The target is a nuclear transport factor 2 family protein from bacteria, possibly one domain of a longer chain.

Target sequence: MSIYKIIIPALLMFGIQNVKAQTDLEAITSTLLDYLEGTANGEPERVKSAFHDDLNLYSVANDTLQVWYGQDYVGGIKQGKKSNRIGRIVSIDYENDAAIGKIEIMMPGPKRIYTDYLMLLKYQGRWKIIHKSFTYVNYPSD
Starting binder, a nanobody, with residues numbered sequentially along the chain: QVQLVETGGGLVQPGGSLRLSCTASGFDFDSKFMTWYRQAPGKQRELVAVIANVTGKANYTDSVRGRFTISRDNTKNMVYLQMNSLKPEDTAVYYCNVYLEDSWGQGTQVTVSS

Predicted structure:
Amino acid sequence: MSIYKIIIPALLMFGIQNVKAQTDLEAITSTLLDYLEGTANGEPERVKSAFHDDLNLYSVANDTLQVWYGQDYVGGIKQGKKSNRIGRIVSIDYENDAAIGKIEIMMPGPKRIYTDYLMLLKYQGRWKIIHKSFTYVNYPSD
Amino acid sequence: QVQLVETGGGLVQPGGSLRLSCTASGFDFDSKFMTWYRQAPGKQRELVAVIANVTGKANYTDSVRGRFTISRDNTKNMVYLQMNSLKPEDTAVYYCNVYLEDSWGQGTQVTVSS
Repeated sequence: MSIYKIIIPALLMFGIQNVKAQTDLEAITSTLLDYLEGTANGEPERVKSAFHDDLNLYSVANDTLQVWYGQDYVGGIKQGKKSNRIGRIVSIDYENDAAIGKIEIMMPGPKRIYTDYLMLLKYQGRWKIIHKSFTYVNYPSD
Repeated sequence: QVQLVETGGGLVQPGGSLRLSCTASGFDFDSKFMTWYRQAPGKQRELVAVIANVTGKANYTDSVRGRFTISRDNTKNMVYLQMNSLKPEDTAVYYCNVYLEDSWGQGTQVTVSS
């Protein structure tokens, strides 16, 4: 019996034992990427999977709260339509079953840089975005 | 290409009414939030109203809430702004826009003056 037979079973058992459920940080990151990549690539079901069904999006204009209804937001994502947006996860802060993700999205079309503050909760084994507050600034050099 | 054409502006007295229209083309109108903005002389362009694509729900800035009504006709690719009880501070060039686009029409001038 070669040494390779013993090592191979041990590596497989070790690999199986180490293939666990995602860490909370990995799961939060995955949910945020579903939002980012889903909007960039026209994947409405992927974005819907990252959102709580009752999620809305909020911004302020002229000292007035504006509500962008989540059902309408997802319903406006055209399947397969890609965008030139460039998104990144700036930070994640979490404790137990609650999190906040800060996201920056550069949108070359409107020449805007958006900042999203996304609140997440973990329930029923999944991290879901339940709220988005956001703002934007114009590209510099104006 | 996104094209937006605003019409219906004019000169009115305080307390008067106007109805603005916007014809939109070059995008999937039915899938987009539509908006009205305005820009007064010497001021930044400001959001006035938003109308959702699926539910048709509307949202307004406080300065116009109760006086202005945004609506849309998805069969005609049109957005409207009914402006009632107009005040001198409503004087501005009014623009429609599609959410997340930086394409602007020429706008339509609204002047409220006694």

Every structure and every outcome below is computed, not measured: each verdict on binding is a prediction drawn from a modelled interface.

## Round 1: Thr55 to Lys

In the second binding loop (CDR2), Thr55 becomes Lys. Predicted binding is reduced relative to the parent, the best design so far, so Thr55 stays. Neither version settles into a pose that can be trusted, so no contact can be blamed for the drop.

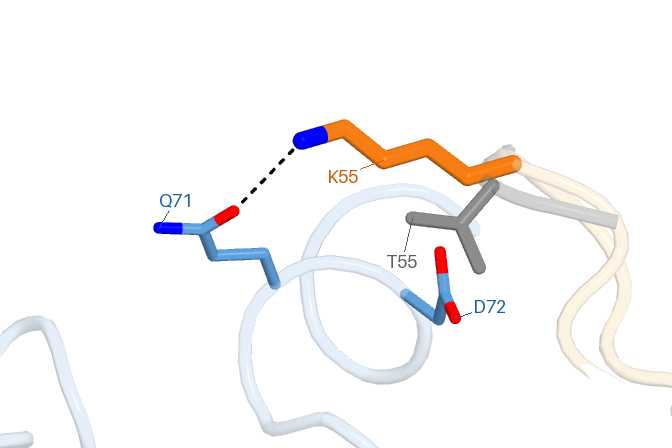
Thr55 to Lys, with the old side chain in gray, the new one in orange, and target residues Gln71 and Asp72 in blue. In every panel, a dashed line is a polar contact in that particular model; the text goes by what most predictions agree on, which may be fewer bonds.

## Round 2: Asn59 to Val

Also in CDR2, Asn59 becomes Val. The substitution ranks far higher than the parent and is carried forward. The model now has a usable pose, in which Val59 lightly touches the target's Tyr69, on a strand. A nonpolar side chain probably suits that aromatic neighbor better than the polar amide of Asn, although the parent offers no reliable contacts for comparison.

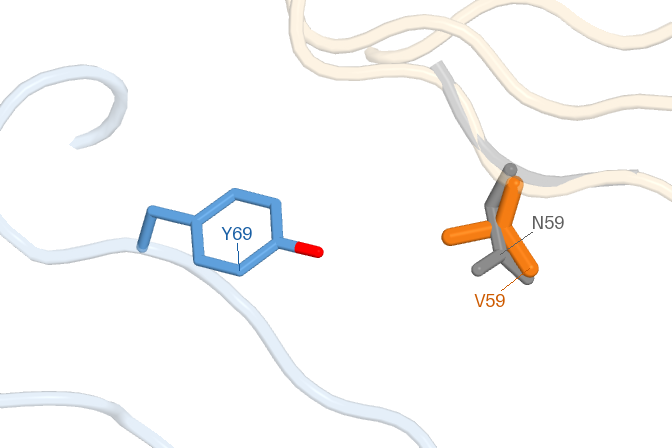
Asn59 to Val, with the old binder laid onto the new pose, beside target residue Tyr69.

## Round 3: Thr55 to Ile

Thr55 is changed again, this time to Ile. The predicted effect is strongly negative, and Thr55 is kept. With a pose now available, its role can be seen: Thr55 lies against the target's helix residues Gln71 and Asp72, and both its backbone and its side chain hydrogen-bond to Asp72. The Ile version has no dependable pose. Ile has no hydroxyl group, so the loss of the side-chain hydrogen bond is a likely part of the harm.

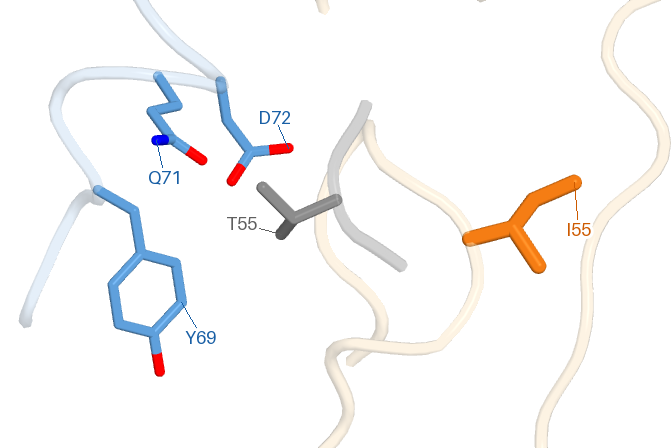
Thr55 to Ile, with the variant laid onto the earlier design's pose, near target residues Tyr69, Gln71 and Asp72.

## Round 4: Ser31 to Gln, Phe33 to Tyr, Tyr99 to Asn

Three substitutions arrive together: Ser31 to Gln and Phe33 to Tyr in CDR1, and Tyr99 to Asn in CDR3. Together they are expected to hurt binding badly, and none is kept. In the parent, Ser31 rests on the target's Gly76, Phe33 sits against Trp68, Tyr69 and Asp72, and Tyr99 contacts Trp68 and Gln66, with a hydrogen bond to Gln66. The triple variant yields no reliable pose. Added polarity beside Trp68 may contribute, but the three changes cannot be separated.

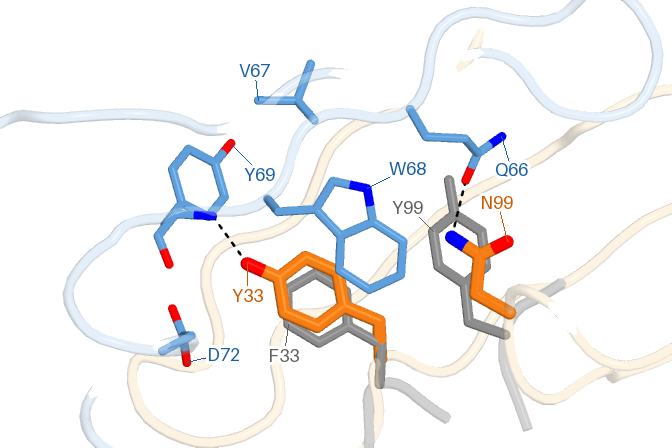
Phe33 to Tyr and Tyr99 to Asn, with target residues Gln66, Val67, Trp68, Tyr69 and Asp72.

## Round 5: Ala52 to Gly, Asn53 to Pro, Tyr99 to Phe

This round combines Ala52 to Gly and Asn53 to Pro in CDR2 with Tyr99 to Phe in CDR3. Predicted binding is greatly improved, and all three become part of the parent. The gain comes despite clear losses. Gly52 only grazes Asp72, where Ala52 had also leaned on Tyr69. Pro53 still lies against Asp72 but gives up two hydrogen bonds to it, one from the Asn backbone and one from its side chain. Phe99 loses the hydrogen bond to Gln66, keeps Trp68, and gains Tyr73 and Phe134.

The whole binder also shifts, bringing Ser31 to Lys78, Phe33 to Tyr73 and Thr35 to Trp68. The improvement may therefore reflect the new overall placement, and no single substitution can claim it.

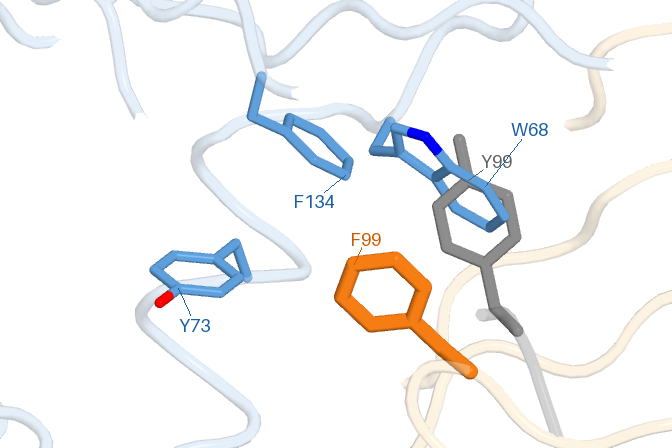
Tyr99 to Phe, with the old binder laid onto the new pose, near target residues Trp68, Tyr73 and Phe134.

## Round 6: Asp30 to Thr, Ala58 to Arg, Phe99 to Trp

Asp30 in CDR1 becomes Thr, Ala58 in CDR2 becomes Arg, and Phe99 in CDR3 becomes Trp. The combination ranks lower, and the parent stands. Trp99 keeps all three of Phe99's neighbors, and Arg58 touches Tyr69 as faintly as Ala58 did. Asp30, however, forms a salt bridge with the target's Lys78, which uncharged Thr cannot make. That loss may matter, but Tyr37's hydrogen bond to Gln66 and Asp102's salt bridge with Arg112 disappear too, so the cause stays open.

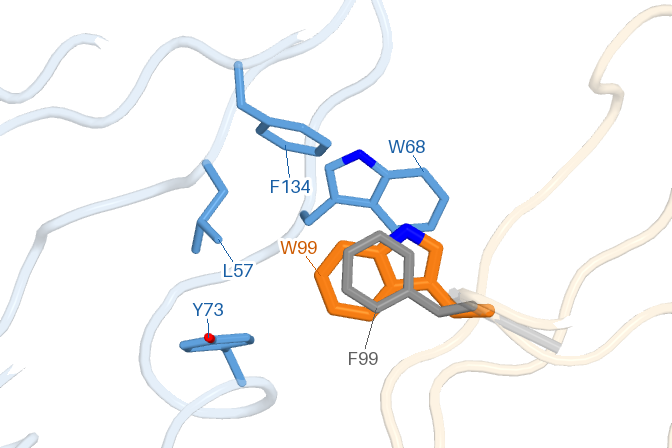
Phe99 to Trp, with target residues Leu57, Trp68, Tyr73 and Phe134.

## Round 7: Ser31 to Val

Ser31 in CDR1 becomes Val, and predicted binding is reduced, so Ser31 remains. Ser31 lies against Gly76 and Lys78, whereas Val31 reaches only Gly76. The neighboring salt bridge between Asp30 and Lys78 is also gone. Weaker engagement of Lys78 is a reasonable explanation for the drop.

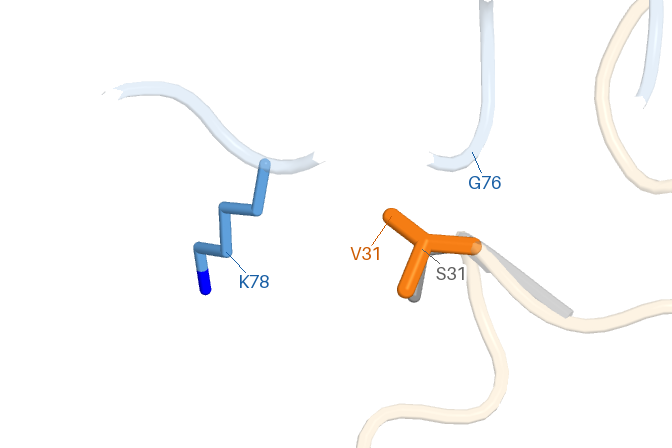
Ser31 to Val, with target residues Gly76 and Lys78.

## Round 8: Val59 to Tyr

Val59, introduced earlier, becomes Tyr. The predicted effect is positive, and Tyr59 joins the parent. Val59 sits against Val67 and Tyr69. Tyr59 keeps both, adds Gln66, and hydrogen-bonds through its side chain to the backbone of Leu65. A large aromatic side chain with a hydroxyl group can offer both kinds of contact, which probably outweighs what is lost elsewhere: Asp30's salt bridge with Lys78 and Val54's contact with Asp72.

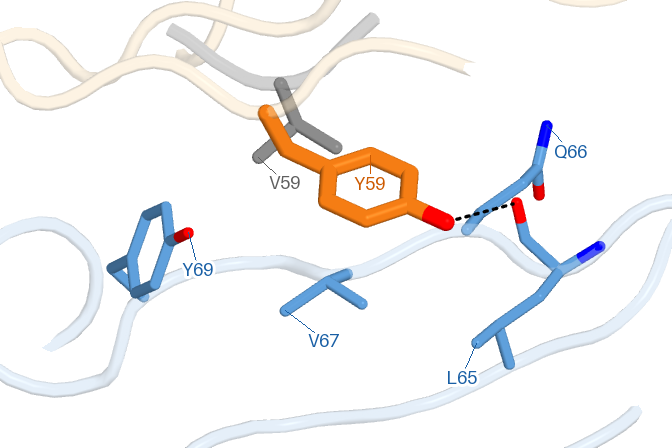
Val59 to Tyr, with target residues Leu65, Gln66, Val67 and Tyr69.

## Round 9: Ser31 to Leu

Ser31 is tested once more, now as Leu. Predicted binding is essentially unchanged, and the parent keeps Ser31. Leu31 touches Lys78 as well as Gly76, and small contacts appear elsewhere, from Val54 to Asp72, Tyr59 to Leu65 and Thr61 to Thr64. Why these additions bring no benefit is not evident from the contacts.

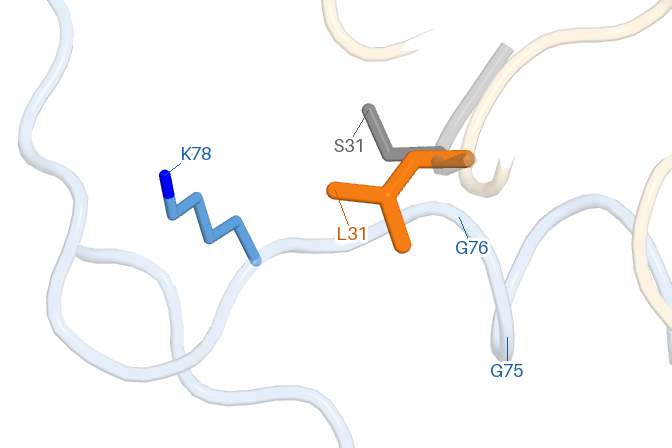
Ser31 to Leu, with target residues Gly75, Gly76 and Lys78.

## Round 10: Val54 to Ile

In CDR2, Val54 becomes Ile, and the design ranks level with the parent, which is retained. Both residues lie against Gly75 and hydrogen-bond to Asp72 through their backbone. Ile54 also presses on Asp72, but an acidic residue probably gains little from extra hydrocarbon.

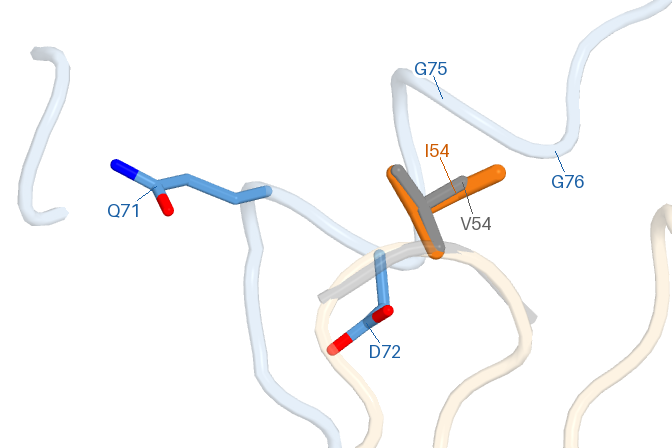
Val54 to Ile, with target residues Gln71, Asp72, Gly75 and Gly76.

## Round 11: Gly56 to Tyr

Gly56, also in CDR2, becomes Tyr. No real change is predicted, and Gly56 stays. Despite the great difference in size, both residues make only slight contact with Asp72. The added ring seems to find nothing to bind.

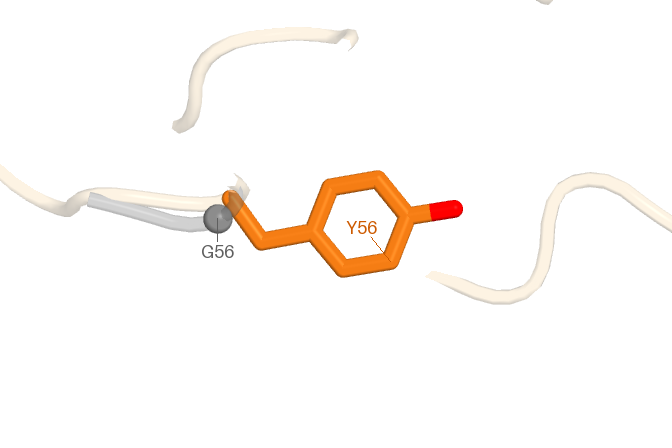
Gly56 to Tyr, with no target residue close enough to be drawn.

## Round 12: Phe33 to Leu

Phe33 in CDR1 becomes Leu. This substitution is expected to hurt badly, and Phe33 is kept. Phe33 lies against Trp68, Asp72 and Tyr73; Leu33 holds the first two but loses Tyr73. Leu is nonpolar too, so the missing aromatic ring is the likelier problem. Leu100 also loses Met107, while Val54 gains a contact with Asp72.

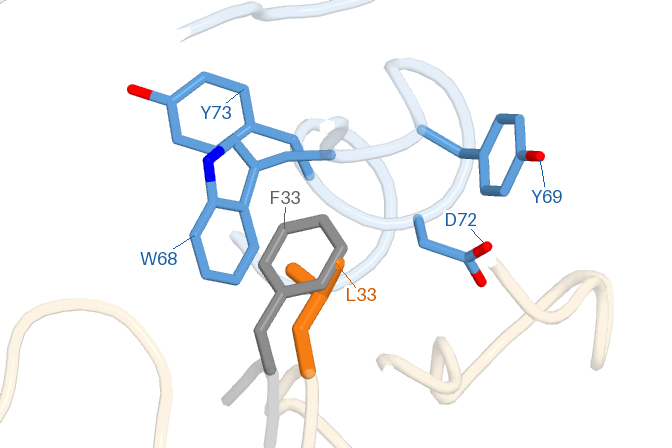
Phe33 to Leu, with target residues Trp68, Tyr69, Asp72 and Tyr73.

## Round 13: Gly56 to Ile

Gly56 now becomes Ile, and the variant ranks lower than the parent, so Gly56 remains. Its light touch on Asp72 is the same as before, and Val54 even gains contact with that residue. The contacts do not account for the decline.

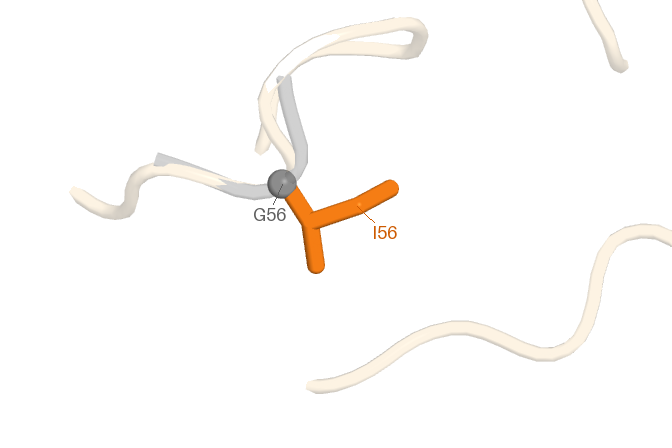
Gly56 to Ile, with no target residue close enough to be drawn.

## Round 14: Gly52 to Ala, Ala58 to Thr, Tyr59 to Asn

Three CDR2 positions change at once: Gly52 to Ala, Ala58 to Thr and Tyr59 to Asn. Predicted binding falls sharply, and all three are dropped. Ala52 gains firmer contact with Asp72, and Thr58 grazes Tyr69 just as Ala58 does. Asn59 loses the hydrogen bond to Leu65 and touches only Leu65, Gln66 and Val67, all faintly. Its small, polar side chain is a plausible weak point, though this round alone cannot prove it. Tyr37's hydrogen bond to Gln66 and Asp28's salt bridge with Lys78 are lost as well.

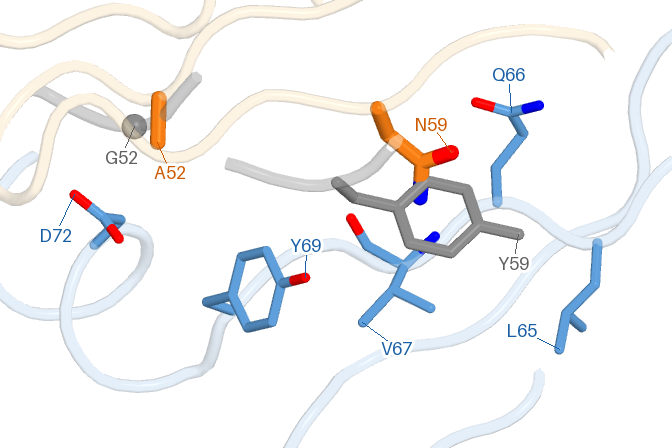
Tyr59 to Asn and Gly52 to Ala, with target residues Leu65, Gln66, Val67, Tyr69 and Asp72.

## Round 15: Tyr59 to Met

Here Tyr59 alone becomes Met. The design ranks far lower, and Tyr59 is retained. Met59 keeps only Val67, losing Gln66, Tyr69 and the hydrogen bond to the backbone of Leu65. Met is nonpolar and fairly long but has neither ring nor hydroxyl, which suggests that greasy bulk alone is not enough here.

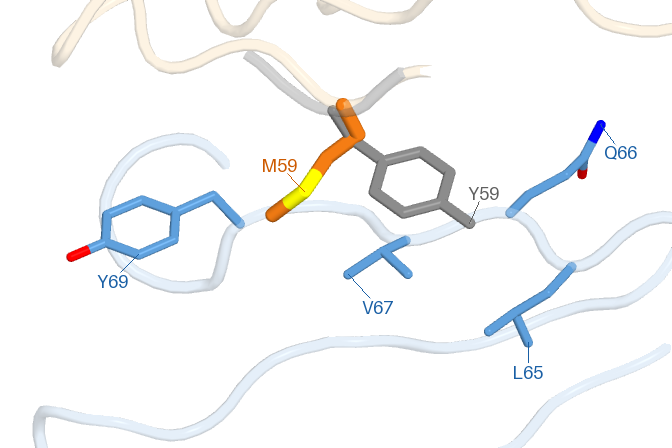
Tyr59 to Met, with target residues Leu65, Gln66, Val67 and Tyr69.

## Round 16: Phe99 to Ser

Phe99 in CDR3 becomes Ser, and predicted binding stays about the same; the parent keeps Phe99. Phe99 lies against Trp68 and Phe134, while Ser99 merely brushes Trp68. Nearby, Leu100 gains a backbone hydrogen bond to Arg112 but loses Met107. The new hydrogen bond may help offset the lost aromatic contact.

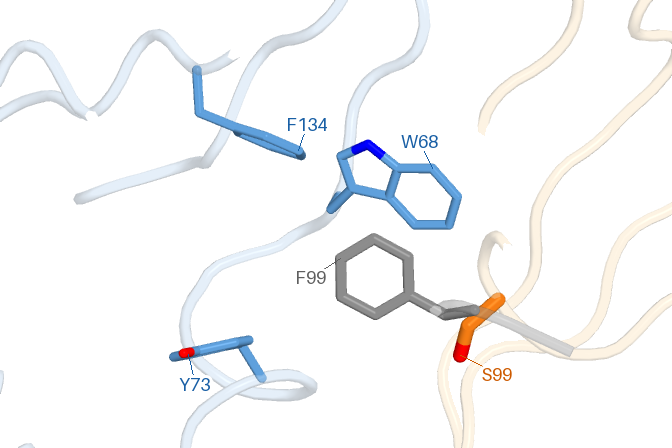
Phe99 to Ser, with target residues Trp68, Tyr73 and Phe134.

## Round 17: Thr35 to Val, Pro53 to Thr, Leu100 to Tyr

Thr35 in CDR1 becomes Val, Pro53 in CDR2 becomes Thr, and Leu100 in CDR3 becomes Tyr. The trio is expected to hurt, and the parent stands. Val35 still meets Trp68, and Tyr100 still meets Met107 and Tyr114. Thr53 exchanges Pro53's packing against Asp72 for a backbone hydrogen bond to it. Tyr37's hydrogen bond to Gln66 is lost, which may contribute, but the three changes cannot be told apart.

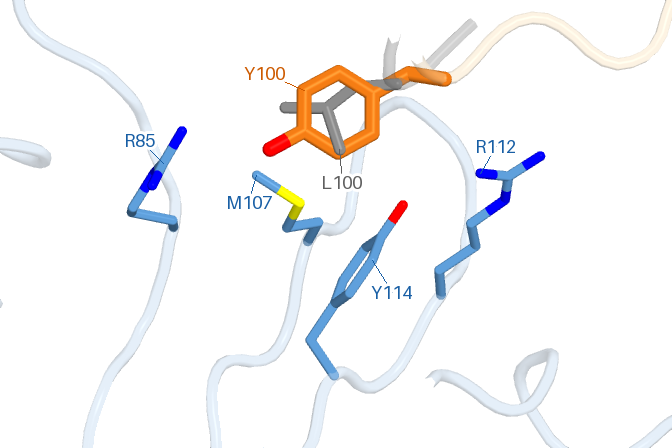
Leu100 to Tyr, with target residues Arg85, Met107, Arg112 and Tyr114.

## The resulting design

The top-ranked design is the parent from round 8. It differs from the start by Ala52 to Gly, Asn53 to Pro, Asn59 to Tyr and Tyr99 to Phe, and its predicted binding is far better.

Final binder sequence: QVQLVETGGGLVQPGGSLRLSCTASGFDFDSKFMTWYRQAPGKQRELVAVIGPVTGKAYYTDSVRGRFTISRDNTKNMVYLQMNSLKPEDTAVYYCNVFLEDSWGQGTQVTVSS

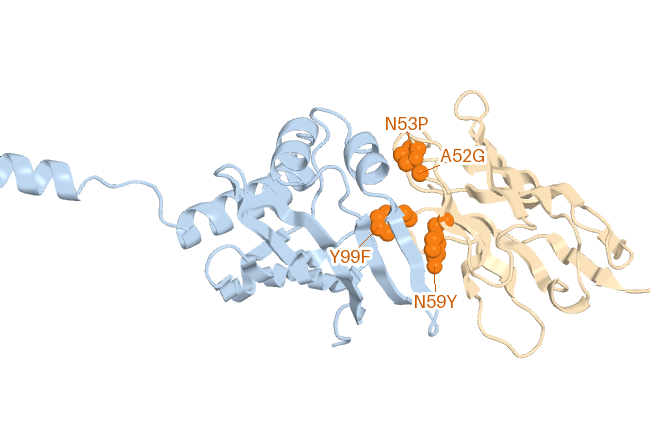
The whole final complex, with the target in pale blue, the binder in pale orange, and the side chains that differ from the start as orange spheres.

## What this target wants from a binder

The predictions favor a binder that lays aromatic side chains along the target's strand from Leu65 to Tyr69 and holds the neighboring helix at Asp72. Position 59 carries much of this. Val improves on Asn, and Tyr improves on Val, while Met is much worse than Tyr. The need is for a ring with a hydroxyl group.

Position 33 calls for Phe, against Trp68, Asp72 and Tyr73. Leu is much worse; Tyr failed only in company, so its own effect is unknown. Position 55 favors Thr, whose backbone and side chain both hydrogen-bond to Asp72, over Lys or Ile.

Other positions are more tolerant or less certain. At position 31, Ser and Leu rank alike, while Val is worse. Position 54 accepts Val or Ile, and position 99 accepts Phe or Ser, so an aromatic there looks optional. Position 56 gains nothing from Tyr and loses with Ile, making Gly the safe choice. Gly52 and Pro53 belong to a successful combination, but their separate worth is untested. Leu100 fits beside Met107 and Tyr114, and its replacement by Tyr was never tested alone.

An acidic residue near Lys78, such as Asp28 or Asp30, is a sensible feature to preserve, though its value was never isolated. Above all, the predictions advise against removing the aromatic ring at 33 or 59, or the hydroxyl at 55, and against assuming that a larger side chain will find more to hold.